# Shaping a minibinder against a bacterial COQ10 START domain protein

The target is a bacterial protein annotated as a coenzyme Q-binding protein with a COQ10 START domain. Its site is largely hydrophobic, formed by a phenylalanine-rich helix and neighboring strands and loops, with basic side chains nearby.

Target sequence: MVKTAMYSTFAIFCLSSTLCFAAVSDFGSNGLKDLDGQQIQRLVNGEIVFSFTKLTKQEHSGLIEAAVIFNQPPEQTWNLLHRAEDQVKYLKEIKEAKVISRNFLRDTIEFKAKFAFMTFICRVNLTFDKEGLNFCWRLDTKHDGDCLELSGFWRFYPYGQGKTLARYGFAVSLKYIPIFVEDMFKKSMIARSLASVKKYVDSAGKETLSDWVATD

The starting binder, a helical protein of 69 residues: DPIEILDNLSDEQLDKAAKIFVKMYRRNGGHPDVIDPMIRFLFSLKNMDSEEIQEALDEKLEEFDEEER

Here is the predicted structure of the unmutated complex.
Amino acid sequence: MVKTAMYSTFAIFCLSSTLCFAAVSDFGSNGLKDLDGQQIQRLVNGEIVFSFTKLTKQEHSGLIEAAVIFNQPPEQTWNLLHRAEDQVKYLKEIKEAKVISRNFLRDTIEFKAKFAFMTFICRVNLTFDKEGLNFCWRLDTKHDGDCLELSGFWRFYPYGQGKTLARYGFAVSLKYIPIFVEDMFKKSMIARSLASVKKYVDSAGKETLSDWVATD
Amino acid sequence: DPIEILDNLSDEQLDKAAKIFVKMYRRNGGHPDVIDPMIRFLFSLKNMDSEEIQEALDEKLEEFDEEER
């Protein structure tokens, strides 16, 4: 009885640790791993710093990675960003976000997004590590939606007084859109989306799309 | 560089350019050899101001609407 219970507990712990490790990259103790001095200076000046990684040809689109400094502490940044349904407030491309299921470790969210005046409905499974200040999402392949790929992560690190150094990754591929069209527009669209995220977080969630569309 | 041109578009103009490219792709029977005309269209915008770009995008979209009639 006791040996069986110990094995079951140990197996659950090992599986949980493997999933967390595989989900989000580690960027060193301060979050600055693989950034050079010029990139760090750009971050300090308020810029979003991008890098791109090619995916295999089976995945239709490359991974985009970025770094940004938010003018909020990590816990507030977490609170503002970890509820994916809140994206309708600050991302113009997200028209609806429905919570399909939720518990303390995992959400399933269905997004209705627009690109090129076309609507795409896709589901993601989000996995949270609040103590590690990171979360990731993956396409829910059990649901037949409009995405071929939809995955990414956020990871947050303390930065100075009251700020967050954030690392971001995102991979997307849509059905019925050729990969070279997606690749052509992807950098510009994600750059604009991350600029909106920064405005939302820096304002502590007080500024949203209704504040920007009228002035922009 | 086509990415530089896209970065200078407004949000509305970027969406219109993406719609034009989807329409060009579909008109070309879903074949990727349409990428050369797409790149040429982007470079035609290179030295235009925002109003000129808006007119070019709207004119291109109107061409597709007329062809569909």

All structures here are models, and every statement about binding is a computed prediction, not a measurement.

The binder's first helix meets target Met184, Phe185, Ser188 and Arg192. Its second runs past target Phe115 to Phe117, Val181 and Phe185, and its third lies against target Phe180. Mutations are always in the binder, and each variant is made from, and compared with, the best design so far.

## p.Ala17Glu/p.Phe21Met/p.Leu42Ala

With p.Ala17Glu/p.Phe21Met/p.Leu42Ala, the binder is far less likely to bind, by the model. No reliable placement emerges, so only the old contacts offer clues. Ala17 sits against target Phe185, Phe21 covers target Val181, Met184 and Phe185, and Leu42 grazes target Met184. A carboxylate beside this nonpolar surface could be costly, as could the lost bulk, but the effects cannot be separated.

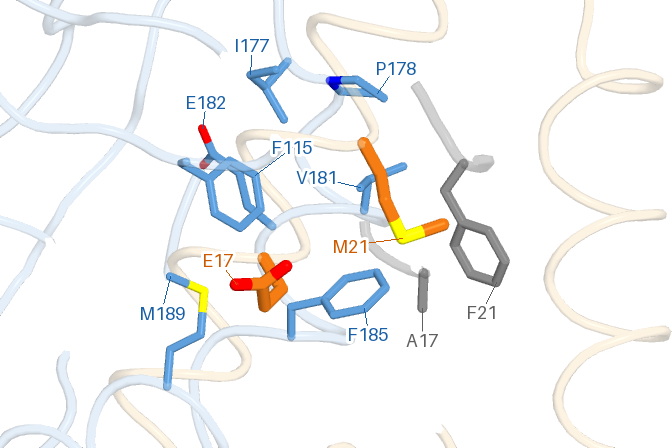
Binder p.Phe21Met and p.Ala17Glu, laid onto the earlier pose near target Val181 and Phe185, with old side chains gray, new ones orange and target residues blue. Each close-up shows one of several predicted models, with close polar atoms joined by dashes; a bond that most other predictions lack is treated as absent in the text.

## p.Phe21Ile/p.Val22Thr

The calculation strongly disfavors p.Phe21Ile/p.Val22Thr. The position of the binder is again uncertain. Isoleucine offers less surface than the ring at 21, while threonine brings a hydroxyl to where Val22 touches target Ile177. Either might loosen the packing, and the starting design stays.

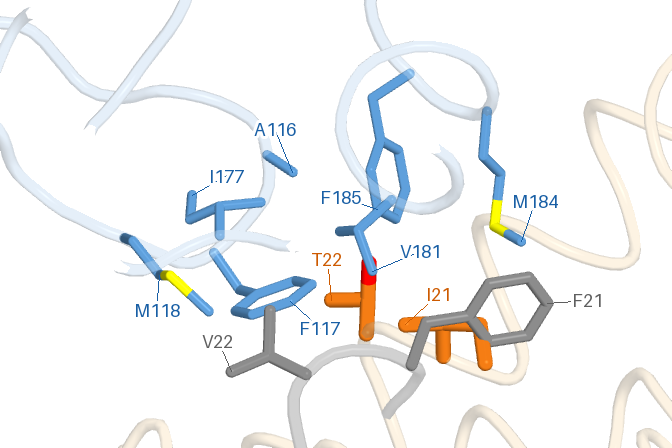
Binder p.Phe21Ile and p.Val22Thr near target Ile177, Val181, Met184 and Phe185.

## p.Leu6Ala

Predicted binding is much weaker with p.Leu6Ala. Leu6 rests on target Met184 and Phe185, and its backbone hydrogen-bonds to target Arg192. The alanine variant has no dependable pose. Since this is the only change, the leucine side chain evidently matters, probably by holding the first helix against the hydrophobic surface.

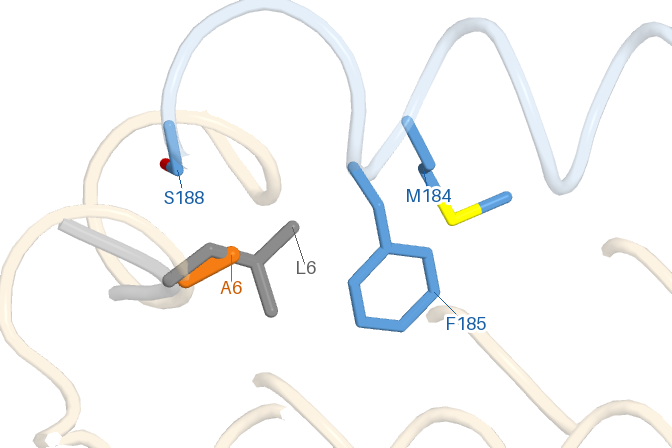
Binder p.Leu6Ala, laid onto the earlier pose beside target Met184, Phe185 and Ser188.

## p.Ile35Lys

The p.Ile35Lys variant ranks higher and becomes the best design so far. Lys35 touches target Phe180 and Met184, just as isoleucine does, so the contacts do not explain the gain. Its methylene chain may preserve the packing while the amino group reaches water.

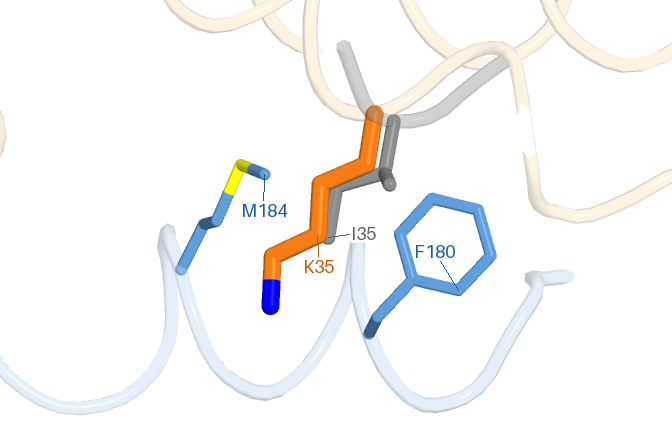
Binder p.Ile35Lys with target Phe180 and Met184.

## p.Ala18Phe/p.Lys19Glu/p.Phe21Val

Together, p.Ala18Phe/p.Lys19Glu/p.Phe21Val are predicted to stabilize the complex, and all three are carried forward. Ala18 touches target Phe115, Ala116 and Phe185. Phe18 gives up Ala116 but also reaches target Met118, Ile177, Val181 and Met189. Val21 keeps target Val181 and Phe185 while releasing Met184, and Glu19 lies on target Ala116 and Phe117, as lysine does.

Aromatic bulk thus moves one turn along the helix. That may be why a smaller residue at 21 is acceptable here and not in the earlier combinations, although no single mutation can take the credit.

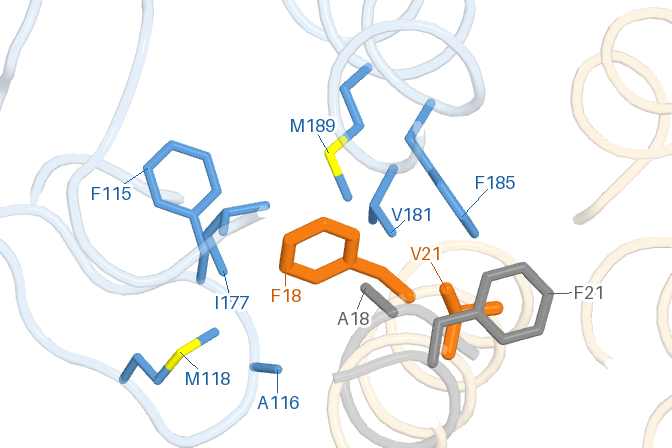
Binder p.Ala18Phe and p.Phe21Val among target Phe115, Met118, Ile177, Val181, Phe185 and Met189.

## p.Leu14Glu/p.Glu19Lys

The model ranks p.Leu14Glu/p.Glu19Lys far lower. Leu14 nestles against target Phe185, Ser188 and Met189. Glu14 keeps Phe185 and hydrogen-bonds to Ser188 but loses Met189, while Lys19 retains only target Phe117. Binder Asp7 also loses its bonds to target Lys187 and Ser188. Lysine at 19 is present in the starting design, so I suspect the charge at 14, where one hydrogen bond may not repay the cost of shedding water.

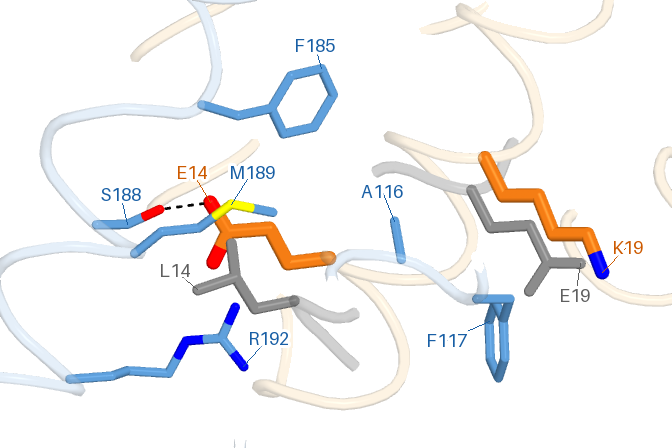
Binder p.Leu14Glu and p.Glu19Lys near target Phe117, Phe185, Ser188 and Met189.

## p.Leu14Phe

Predicted binding is essentially unchanged by p.Leu14Phe. The ring keeps leucine's partners and adds target Arg192, while binder Asp11 stops packing against that arginine. There seems to be room for a larger hydrophobe, but without a net gain Leu14 stays.

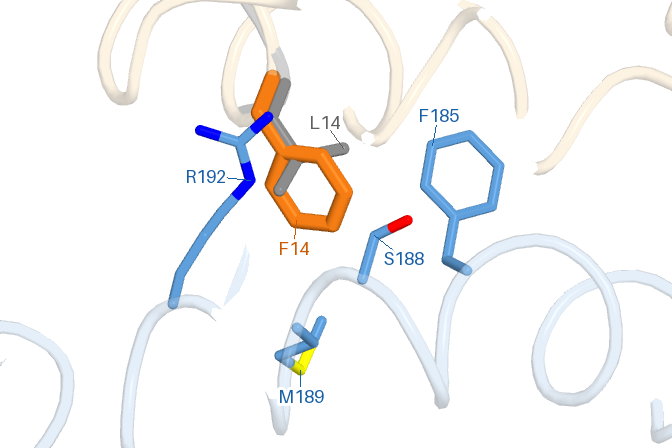
Binder p.Leu14Phe with target Phe185, Ser188, Met189 and Arg192.

## p.Leu14Lys/p.Glu19Arg/p.Tyr25Lys

The combination p.Leu14Lys/p.Glu19Arg/p.Tyr25Lys is predicted to destabilize the complex severely. It yields no trustworthy pose. Lysines replace both the leucine on target Phe185 and Met189 and the tyrosine on target Pro178 and Phe180, and arginine reverses the charge beside target Phe117. The result fits an aversion to charge at 14, though added positive charge near a site with basic residues could also contribute.

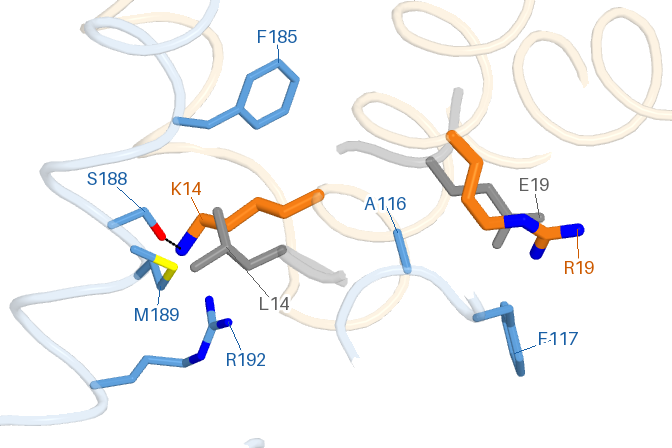
Binder p.Leu14Lys and p.Glu19Arg near target Ala116, Phe117, Phe185, Met189 and Arg192.

## p.Asp7Ile/p.Asp15Ala

The ranking hardly moves with p.Asp7Ile/p.Asp15Ala, and the pair is not kept. Asp7's salt bridge to target Lys187 and hydrogen bonds to Ser188 give way to packing on Ser188 and a backbone bond to target Arg192. Ala15 touches target Ala116, forfeiting salt bridges to target Lys92 and Arg192 but removing a like charge near target Glu93. Binder Asp11 takes up Lys92, so these polar contacts appear exchangeable.

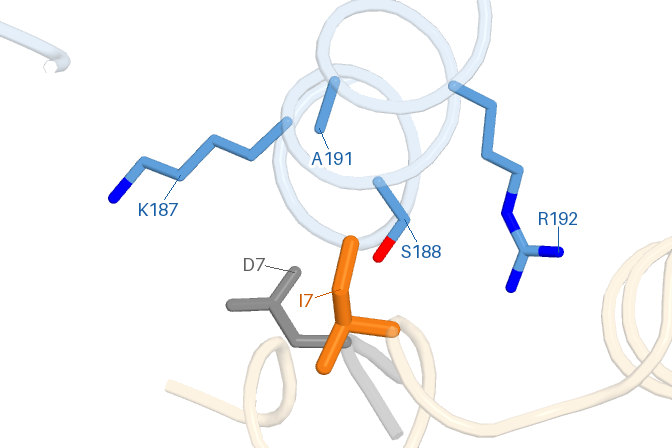
Binder p.Asp7Ile beside target Lys187, Ser188 and Arg192.

## p.Leu14Phe/p.Asp15Glu

By the model, p.Leu14Phe/p.Asp15Glu is more likely to bind, and it becomes the best design so far. Phe14 now reaches target Phe115 as well as Phe185, Ser188, Met189 and Arg192. Glu15 leaves aspartate's charged neighbors, lies against target Phe115 and Ala116, and hydrogen-bonds to the Ala116 backbone. Because Phe14 alone makes no difference, the gain appears to need glutamate's extra reach, either by itself or in cooperation with the ring.

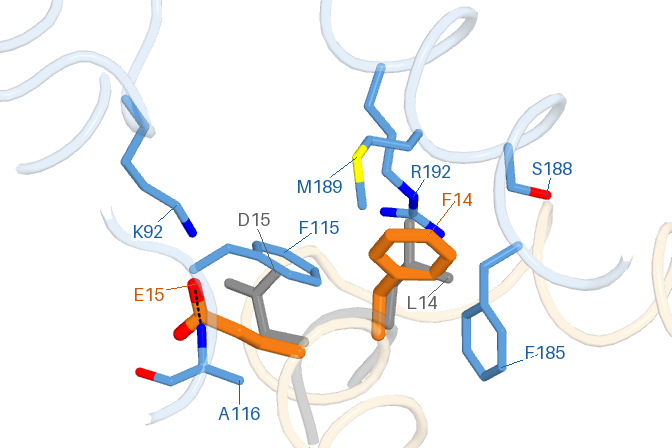
Binder p.Leu14Phe and p.Asp15Glu with target Lys92, Phe115, Ala116, Phe185 and Arg192.

## p.Asp7Phe/p.Ser10Thr/p.Tyr25Trp

Predicted binding is weaker for p.Asp7Phe/p.Ser10Thr/p.Tyr25Trp. Phe7 spreads over target Phe50, Lys187, Ser188 and Ala191, at the price of aspartate's salt bridge and hydrogen bond. Thr10, like serine, only brushes target Arg192. Trp25 holds target Pro178 but loses Phe180, and binder Glu15 comes near the like charge of target Glu93. The new packing apparently fails to offset these changes.

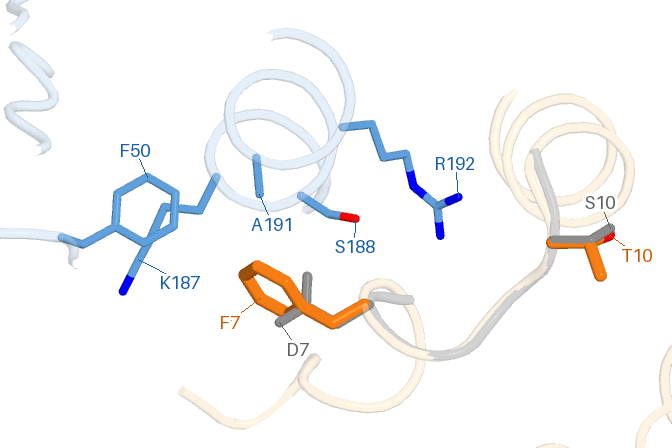
Binder p.Asp7Phe and p.Ser10Thr near target Phe50, Lys187, Ser188, Ala191 and Arg192.

## p.Tyr25Trp/p.Ile39Tyr/p.Phe43Glu

The calculation neither favors nor disfavors p.Tyr25Trp/p.Ile39Tyr/p.Phe43Glu, which is set aside. This time Trp25 keeps both target Pro178 and Phe180. Tyr39 turns a glancing touch on target Met184 into packing, and position 43 has no persistent target contact before or after. Tryptophan can therefore fit at 25, at least in this company.

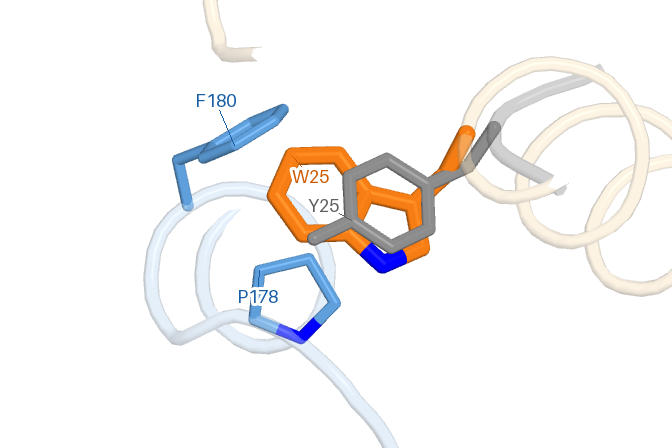
Binder p.Tyr25Trp with target Pro178 and Phe180.

## p.Leu6Ile/p.Tyr25His/p.Arg26Ile

The p.Leu6Ile/p.Tyr25His/p.Arg26Ile variant ranks about level with the best design so far and does not replace it. Ile6 reproduces leucine's contacts with target Met184, Phe185 and Arg192, as suits a similar hydrophobe. Ile26 touches target Phe117, as arginine does. His25 keeps target Pro178 but loses Phe180, suggesting that this latter contact is dispensable.

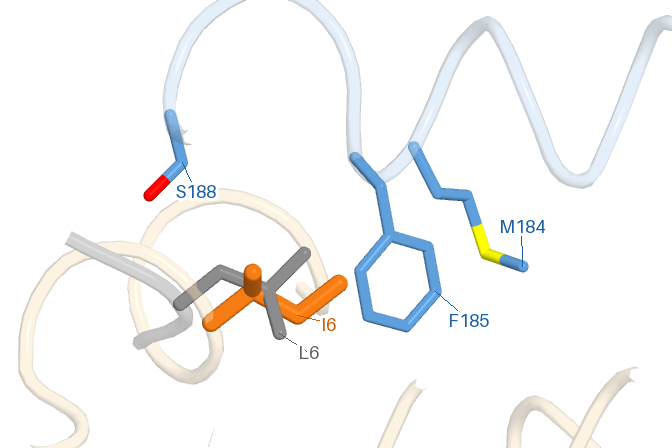
Binder p.Leu6Ile beside target Met184, Phe185 and Ser188.

## p.Asp7Phe/p.Tyr25Trp

The pair p.Asp7Phe/p.Tyr25Trp ranks lower. Phe7 again trades polar bonds for packing around target Phe50 and Ala191, and Trp25 again loses target Phe180, so the earlier drop does not require Thr10. With Trp25 and Ile7 each tolerated in other combinations, the bulky ring at 7 is the likelier cause, though it is never tested alone.

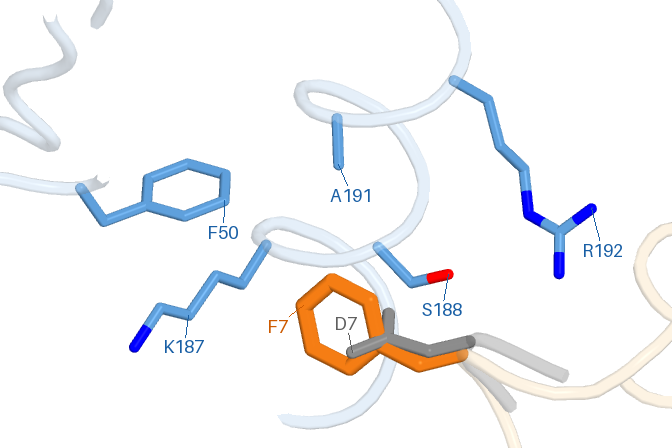
Binder p.Asp7Phe among target Phe50, Lys187, Ser188 and Ala191.

## p.Leu6Lys/p.Glu19Phe

The calculation disfavors p.Leu6Lys/p.Glu19Phe. Lys6 makes no lasting target contact, abandoning Met184 and Phe185. Binder Ile5 moves in to meet them, and binder Asp7 loses target Lys187 and Ser188, which suggests that the first helix shifts. Phe19 adds target Ala116 to the existing Phe117 contact. As with alanine, losing the branched hydrophobe at 6 is the probable problem.

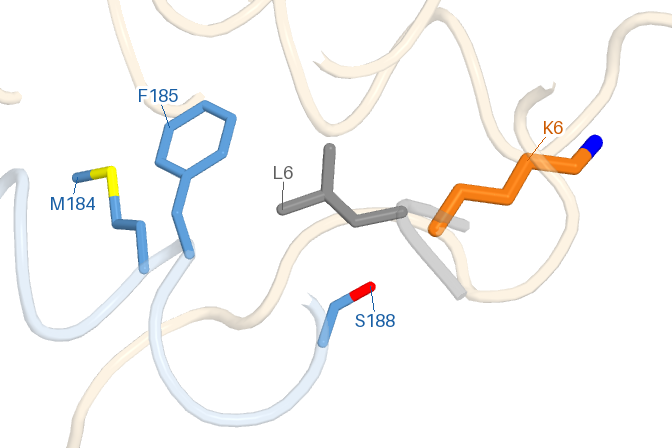
Binder p.Leu6Lys near target Met184, Phe185 and Ser188.

## p.Phe18Tyr

There is no appreciable change in predicted binding with p.Phe18Tyr, so Phe18 stays. Tyrosine retains target Phe115 and Phe185 and exchanges Ile177 and Val181 for Ala116, Met118 and Met189. The ring seems to accommodate its hydroxyl by settling against different neighbors.

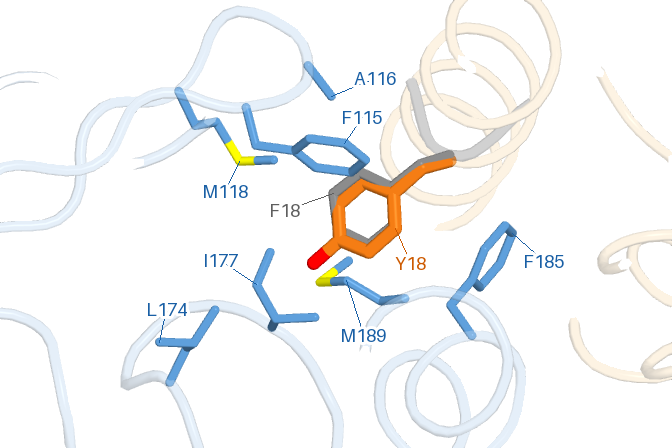
Binder p.Phe18Tyr among target Phe115, Ala116, Met118, Ile177, Phe185 and Met189.

## The resulting design

The overall best carries p.Leu14Phe/p.Asp15Glu/p.Ala18Phe/p.Lys19Glu/p.Phe21Val/p.Ile35Lys. It ranks far above the start, and its interface is predicted with confidence.

Final sequence: DPIEILDNLSDEQFEKAFEIVVKMYRRNGGHPDVKDPMIRFLFSLKNMDSEEIQEALDEKLEEFDEEER

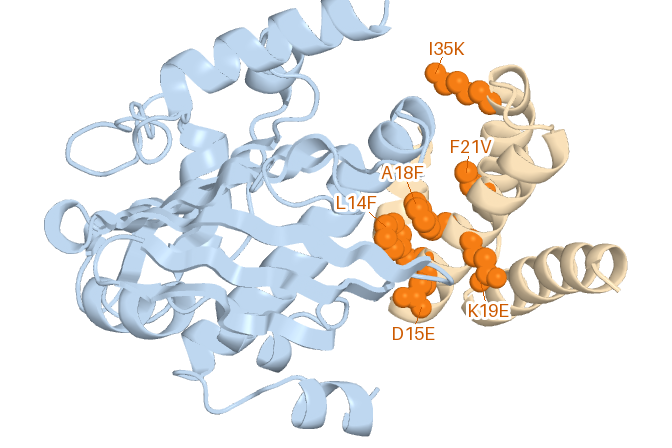
The final complex, with the target pale blue, the binder pale orange and the side chains that differ from the start as orange spheres.

## What this target wants

The predictions favor a hydrophobic cluster around target Phe185, supplied by binder positions 6, 14, 17, 18 and 21. Position 6 suits leucine or isoleucine, and 14 suits leucine or phenylalanine. An aromatic ring at 18, reaching target Phe115, works with valine at 21 and alanine at 17.

Around that cluster, the model favors glutamate at 15, alongside Phe14, bonding to the backbone of target Ala116, and lysine at 35 against target Phe180. Position 25 accepts several aromatic rings on target Pro178. Aspartates at 7 and 11 complement target Lys187 and Arg192, though the former seems replaceable.

The calculations argue against truncating position 6 and, from combined mutations, against charge at 6, 14 or 17, phenylalanine at 7, and shrinking 21 without bulk at 18. Extra contacts alone do not ensure stronger predicted binding, so the central hydrophobic packing is what to preserve first.